# Nanobody replacements at the surface of YdiV

The starting design is a 112-residue nanobody that sits against a largely helical patch of the anti-FlhC(2)FlhD(4) factor YdiV from Salmonella enterica. All structures and binding effects described here are computed, and none is measured.

Target sequence: MNSQVNILQGIIEKQFIPYIQPVVDAETERLIGGEVLMRWRKSDKEILTPEKFLQEAECTGLIIRMTCDLLEDIMDKMLPLFINKKICYKFHIAININPGLLNNSDFISKCINFMNVFPEKKMILILEITEREKGSIVRMKKKT

Starting nanobody: EVQLVESGGGLVQAGGSLRLSCVASGIDVRNNYLAWYRQPPGNERDWVATIGKRKRYYADSVKGRFTVSRDNAKNTLYLQMNSLEPEDTATYYCWDAQKAIWGQGTLVTVSS

Modelled complex:
Amino acid sequence: MNSQVNILQGIIEKQFIPYIQPVVDAETERLIGGEVLMRWRKSDKEILTPEKFLQEAECTGLIIRMTCDLLEDIMDKMLPLFINKKICYKFHIAININPGLLNNSDFISKCINFMNVFPEKKMILILEITEREKGSIVRMKKKT
Amino acid sequence: EVQLVESGGGLVQAGGSLRLSCVASGIDVRNNYLAWYRQPPGNERDWVATIGKRKRYYADSVKGRFTVSRDNAKNTLYLQMNSLEPEDTATYYCWDAQKAIWGQGTLVTVSS
């Protein structure tokens, strides 16, 4: 079966979800941020990590839509926490992207929107840039 | 050119109602995150309500009394304010997250 068709169907069925790994301040033990890890939940018992689908998503260009949808999901989940003052301090969310996303205007617009919807500019978006090479991943970090 | 213009403010007695409007130009209110903020006299600007793509969000102080909505045909954001209290007295501002732009504000005064 064509892998591109499977990824697109997964997007339509909302199978690509964010896992947020908490980041905690060692001295205060407070939650200060999170690192977003994309997962493909094909079923309750089948959850795939990015190495199983990311290369094809990048080759087909579907990674752009997938990443934008992921940001939207995070906004919807986290906005109530800031609105209801459960988080009233600066908070960071880190996502992994390839360099090509930085040239996509839709992605840039989504990033701007993401940061601006949170009151008092309390949300900081960190873009962790990953360059894929044959057989390896090279990571570079860029703060927005 | 992007512009947000608020209107509908005024003087109202406690328990009354007002509807604020924010007419947008140069942006499309459909599917954008838009918000209402208010600045009470002598105080900082406080968040009031946000309308997103799928959900509407309200500050606890206005839940059940205020409703945010949009009219895509008129490119307008609304804030329906019911059961107004004197502490709702403020200048109300419209905010667009995409362009990071404020309107000029409309004054609401709630008298006892």

Numbering is sequential along each chain, with no antibody scheme. In CDR1, Tyr33 hydrogen-bonds to target Glu72 and Asp76 and rests against Met75 and Val117. In CDR2, Arg54 forms salt bridges with target Asp73 and Asp76, while Tyr57 hydrogen-bonds to target Asp76 and covers Leu79, Pro80 and Ile83. Trp95 and Ala97 of CDR3 hold target Asn116, and framework Trp47 lies against target Ile83 and Pro119.

Each candidate is built on the best design so far, called the reference, and compared with it.

## 1. p.Tyr58Trp and p.Ala97Arg

The calculation strongly disfavors p.Tyr58Trp with p.Ala97Arg. In the reference, Tyr58 only grazes target Ile83 and Asn84, whereas Ala97 fits against target Asn116 and Val117. The candidate cannot be placed reliably. Arginine may be too large for the alanine site, though either replacement could be responsible.

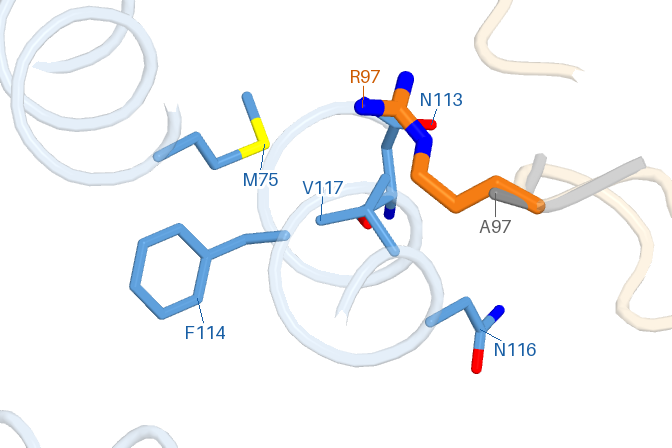
p.Ala97Arg overlaid on the reference pose, with the old side chain gray, the new one orange and target residues, including Asn116 and Val117, blue. Only one of the repeated predictions is pictured each time, with dashes for its possible hydrogen bonds; the description keeps to bonds found in a majority of the models.

## 2. p.Tyr33Met and p.Arg54His

Combining p.Tyr33Met with p.Arg54His gives a large predicted loss. No dependable pose emerges, so the explanation is an inference. Methionine lacks the hydroxyl that reaches target Glu72 and Asp76, and the shorter, mostly uncharged histidine is unlikely to preserve arginine's salt bridges.

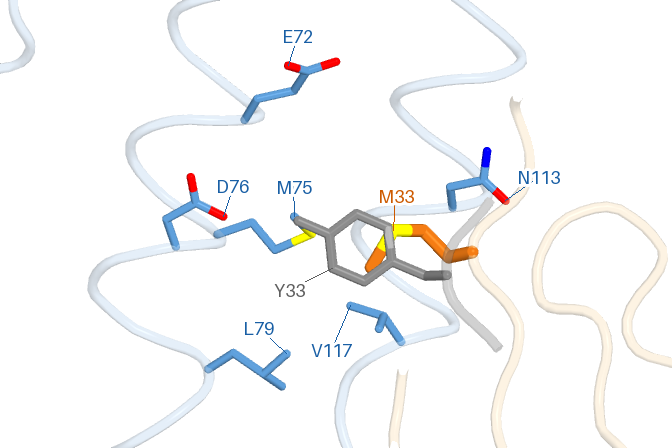
p.Tyr33Met beside target Glu72, Met75 and Asp76.

## 3. p.Tyr33Leu and p.Ala97Tyr

The candidate carrying p.Tyr33Leu and p.Ala97Tyr ranks far lower, and its placement is uncertain. Leucine cannot make tyrosine's hydrogen bonds to the target's acidic residues, and a ring at binder position 97 may crowd target Asn116 and Val117.

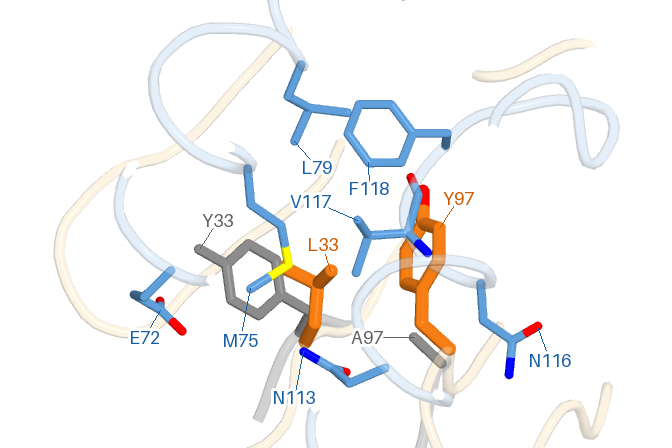
p.Tyr33Leu and p.Ala97Tyr on the reference pose, near target Glu72, Asn116 and Val117.

## 4. p.Tyr33Trp and p.Tyr57Ser

With p.Tyr33Trp and p.Tyr57Ser, the nanobody is expected to be a much weaker binder. Its new contacts cannot be assigned with confidence. Binder position 33 stays aromatic, but serine at 57 removes the ring covering target Leu79, Pro80 and Ile83, plausibly leaving that nonpolar patch exposed.

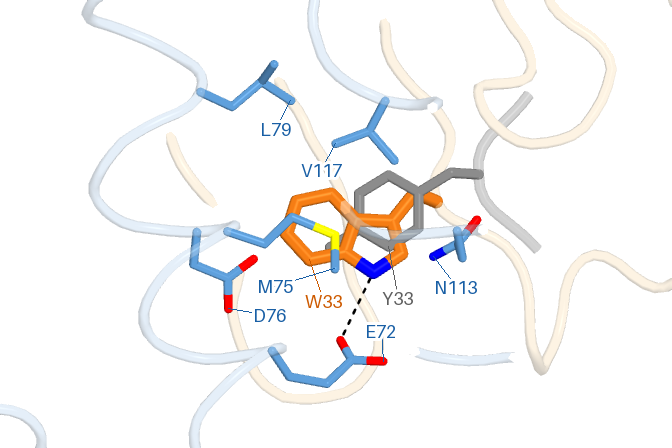
p.Tyr33Trp among target Glu72, Met75, Leu79 and Val117.

## 5. p.Val29Ile and p.Tyr33Trp

The pair p.Val29Ile and p.Tyr33Trp is predicted to be beneficial and becomes the reference. Trp33 keeps a hydrogen bond to target Glu72 and trades the one to Asp76 for packing against Asp76 and Leu79. Binder residue 29 makes no lasting target contact before or after, so the broader ring offers the more direct explanation, although it is not tested alone. Tryptophan's acceptance here points to Ser57 as the likelier problem in candidate 4.

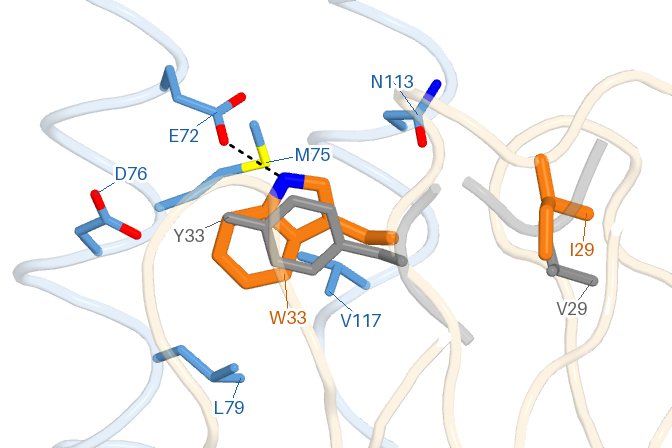
p.Tyr33Trp and p.Val29Ile, with target Glu72, Asp76 and Leu79.

## 6. p.Arg54Thr and p.Ala100Gln

Together, p.Arg54Thr and p.Ala100Gln are predicted to be strongly deleterious. Threonine forfeits the salt bridges to target Asp73 and Asp76, and binder Trp33 and Lys53 also lose packing. Gln100 settles against target Asn116 and binder Lys55 against target Asp76, but this apparently cannot make up for the missing charge pairing.

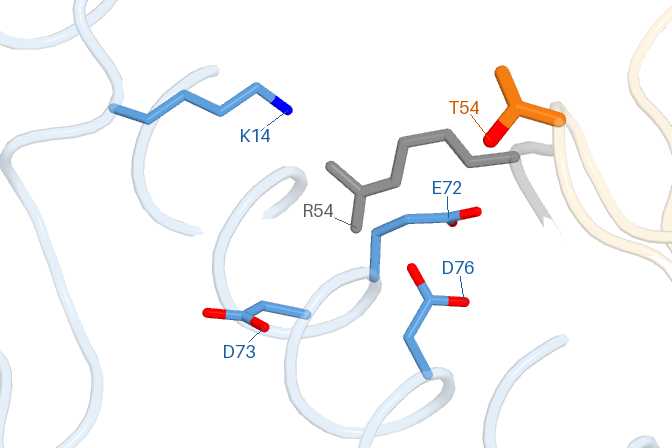
p.Arg54Thr near target Lys14, Asp73 and Asp76.

## 7. p.Trp33Tyr and p.Ala97Ser

The calculation favors p.Trp33Tyr with p.Ala97Ser, and both are carried forward alongside Ile29. The restored tyrosine keeps the hydrogen bond to target Glu72 and most of tryptophan's packing. Ser97 retains the backbone hydrogen bond to target Asn116, adds a hydrogen bond to Asn113 and touches Val117. Framework Tyr37 and Trp47 gain contact with target Pro119 and Leu79, respectively. Serine plausibly helps by offering a polar group with little added bulk, though its effect is not isolated.

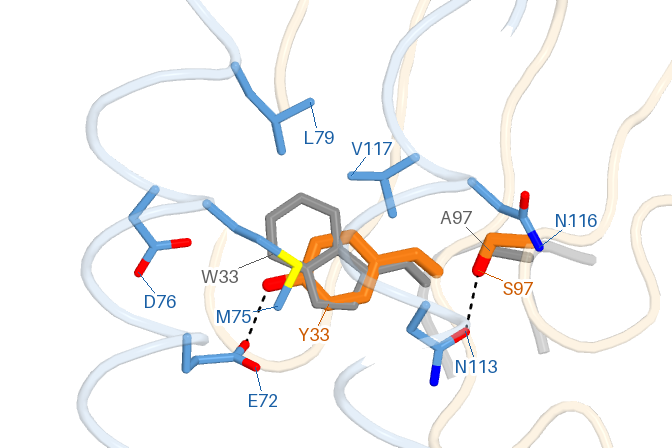
p.Trp33Tyr and p.Ala97Ser facing target Glu72, Asn113 and Asn116.

## 8. p.Tyr33Asn, p.Trp95Gln and p.Ala100Leu

A large predicted loss follows from p.Tyr33Asn, p.Trp95Gln and p.Ala100Leu. In the reference, Tyr33 covers target Met75, Leu79 and Val117, and Trp95 lies against target Asn116 and bonds to its backbone. Ala100 is peripheral. Exchanging both aromatics for smaller amides probably strips away packing, but there is no trustworthy pose to confirm it.

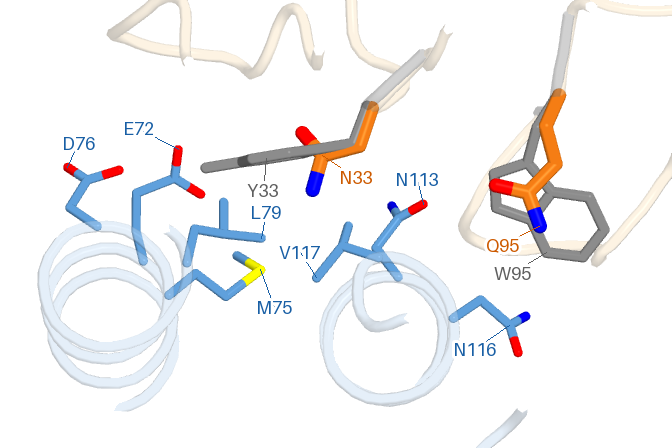
p.Tyr33Asn and p.Trp95Gln on the reference pose, with target Met75, Leu79 and Asn116.

## 9. p.Tyr58Leu and p.Ala59Thr

The replacements p.Tyr58Leu and p.Ala59Thr are predicted to be neutral together, so the reference stands. Leu58 skims target Ile83 and Asn84 just as tyrosine does. Thr59 turns a marginal contact into a hydrogen bond to the backbone of target Ile83, perhaps only replacing a bond to water.

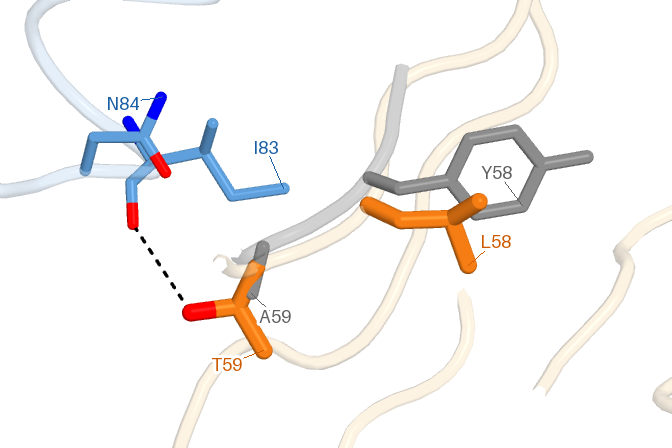
p.Ala59Thr and p.Tyr58Leu beside target Ile83 and Asn84.

## 10. p.Tyr57Glu and p.Ala100Arg

With p.Tyr57Glu and p.Ala100Arg, the candidate ranks far lower and finds no reliable position on the target. Glutamate would remove the ring from target Leu79 and Pro80 and bring a negative charge near Asp76. That is a plausible cause, though a bulky Arg100 near target Asn116 may contribute.

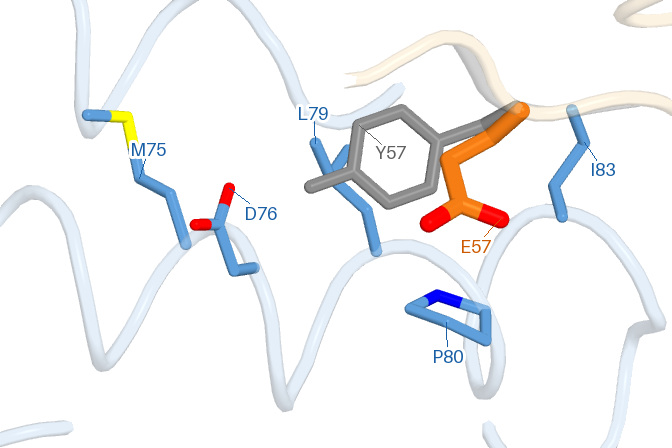
p.Tyr57Glu on the reference pose, next to target Asp76, Leu79 and Pro80.

## 11. p.Arg30Ser, p.Asn32Gln and p.Tyr57Phe

The combination of p.Arg30Ser, p.Asn32Gln and p.Tyr57Phe yields a predicted gain and becomes the reference. Phe57 loses the hydrogen bond to target Asp76 but still lies against Asp76, Leu79 and Pro80, suggesting that the ring matters more than the hydroxyl. Binder residue 30 still has no stable target contact, Gln32 just brushes target Asn113, and Tyr33 loses its hydrogen bond to target Glu72. These contacts do not explain the gain.

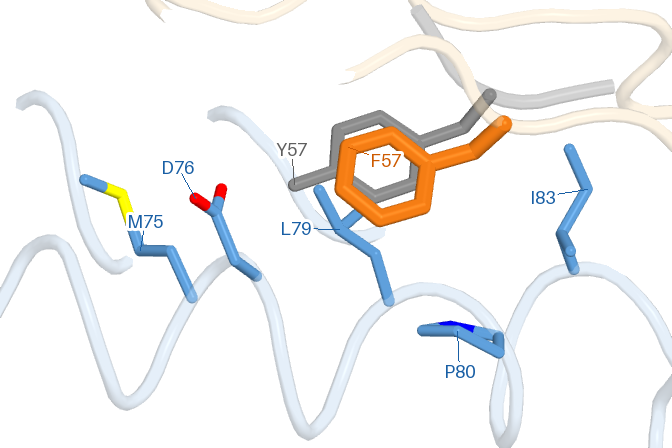
p.Tyr57Phe against target Asp76, Leu79 and Pro80.

## 12. p.Arg56Thr and p.Lys99Asn

The candidate with p.Arg56Thr and p.Lys99Asn ranks about level with the reference and is not kept. Neither position engages the target steadily, before or after. Elsewhere, binder Gln98 gains hydrogen bonding to target Ser109, while binder Tyr37 leaves target Pro119 and binder Asp46 loses its salt bridge to target Lys85. These shifts may cancel.

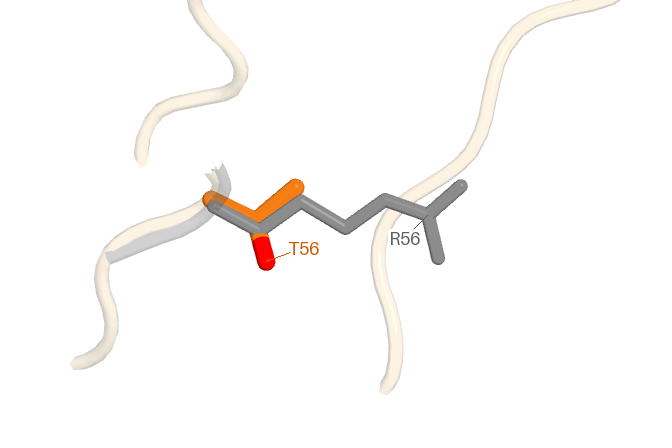
p.Arg56Thr, with no target residue close enough to draw.

## 13. p.Asp28Ser and p.Arg56Thr

Pairing p.Asp28Ser with p.Arg56Thr leaves predicted binding essentially unchanged, and the reference stays. Old and new side chains alike lack persistent target contacts, which probably explains why their charges can go.

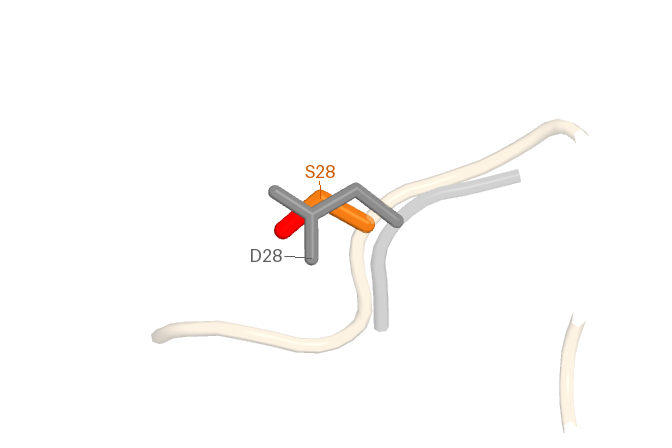
p.Asp28Ser, with no target residue within drawing distance.

## 14. p.Ser30Arg and p.Lys53Pro

The calculation is indifferent to p.Ser30Arg with p.Lys53Pro, so neither is retained. Binder residue 30 remains outside the interface. Pro53 still touches target Glu72 but cannot form lysine's salt bridge, and the bridge from binder Asp46 to target Lys85 also disappears. Both charge pairs therefore seem dispensable.

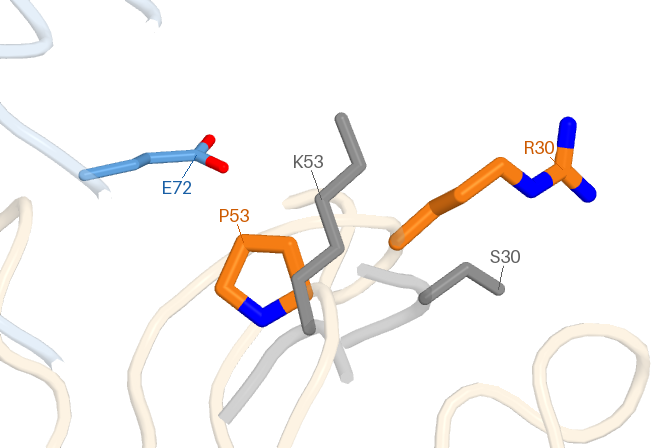
p.Lys53Pro and p.Ser30Arg, shown with target Glu72.

## 15. p.Ser97Tyr and p.Ala100Leu

Introducing p.Ser97Tyr and p.Ala100Leu is expected to give a much weaker binder. In the reference, Ser97 bonds to target Asn113 and Asn116, while Ala100 hardly reaches the target. No pose can be trusted, but crowding at binder position 97 would fit the results with arginine and tyrosine in candidates 1 and 3. A cost from Leu100 cannot be excluded.

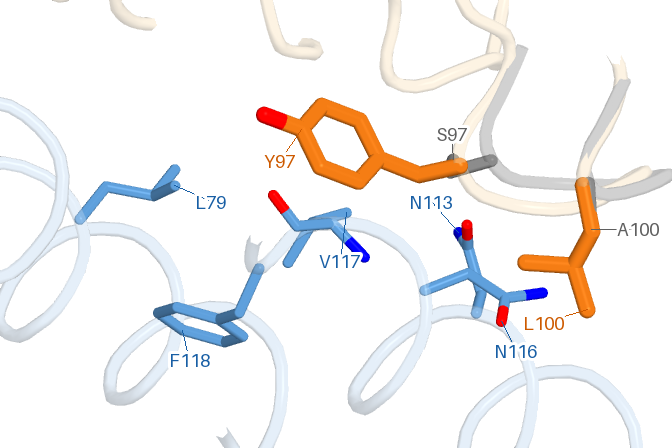
p.Ser97Tyr and p.Ala100Leu on the reference pose, near target Asn113, Asn116 and Val117.

## 16. p.Tyr33Asn and p.Ser97Gln

The pair p.Tyr33Asn and p.Ser97Gln is heavily disfavored by the calculation, and the bound arrangement is unresolved. Asparagine is probably too short to reproduce tyrosine's packing and its hydrogen bond to target Asp76. Glutamine is polar like serine but may be too long for the space beside target Asn113 and Asn116.

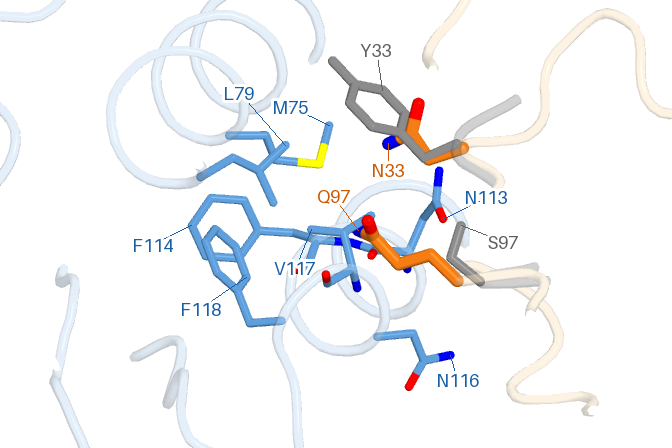
p.Tyr33Asn and p.Ser97Gln on the reference pose, with target Met75, Asn113 and Asn116.

## 17. p.Lys53Pro and p.Ser97Thr

Taken together, p.Lys53Pro and p.Ser97Thr are predicted to be neutral, leaving the reference in place. Pro53 again keeps contact with target Glu72 without the salt bridge. Thr97 reproduces serine's hydrogen bonds and packing, suggesting room for an extra methyl group. Binder Gln32 gains a hydrogen bond to target Asn113, while binder Asp60 loses one to target Asn84.

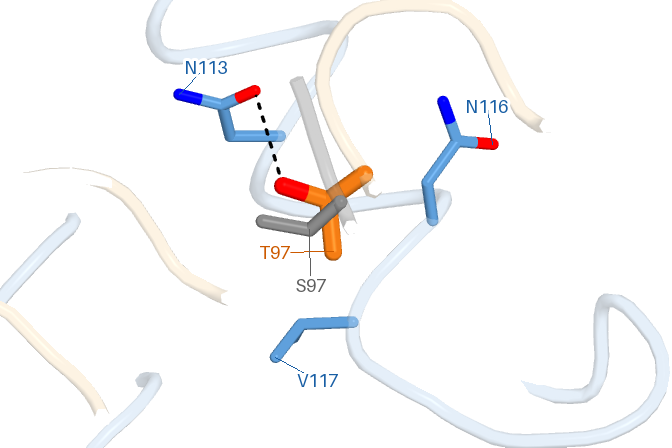
p.Ser97Thr beside target Asn113, Asn116 and Val117.

## The final design

Candidate 11 is the overall best and ranks far higher than the starting design in the calculation. It carries p.Val29Ile, p.Arg30Ser, p.Asn32Gln, p.Tyr57Phe and p.Ala97Ser, and its interface is predicted with confidence.

Final nanobody: EVQLVESGGGLVQAGGSLRLSCVASGIDISNQYLAWYRQPPGNERDWVATIGKRKRFYADSVKGRFTVSRDNAKNTLYLQMNSLEPEDTATYYCWDSQKAIWGQGTLVTVSS

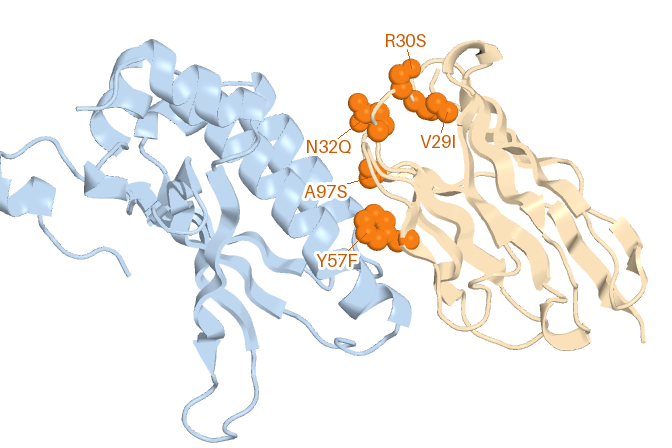
The whole final complex, with the target pale blue, the binder pale orange and side chains that differ from the start as orange spheres.

## What YdiV wants from a binder

The predictions favor aromatic side chains at binder positions 33 and 57. Tyrosine or tryptophan at 33 covers target Met75, Leu79 and Val117 while hydrogen-bonding to a neighboring acid. Phenylalanine or tyrosine at 57 covers target Leu79 and Pro80. They also favor arginine at 54, facing target Asp73 and Asp76, and a small residue at 97, preferably serine or threonine to reach target Asn113.

Binder Trp95 against target Asn116 completes this core, supported by framework Trp47 on the target's nonpolar patch and Asp60 at target Asn84, although no candidate tests those framework residues. Binder positions 28, 30, 53, 56, 58, 59 and 99 appear tolerant of the replacements tried.

The calculation disfavors candidates that lose the ring at binder position 33, 57 or 95, give up Arg54, or place a long or bulky side chain at 97. Enlarging Ala100 also accompanies large predicted losses, but always alongside one of those changes. Because every candidate combines replacements, these preferences are inferred from patterns across candidates.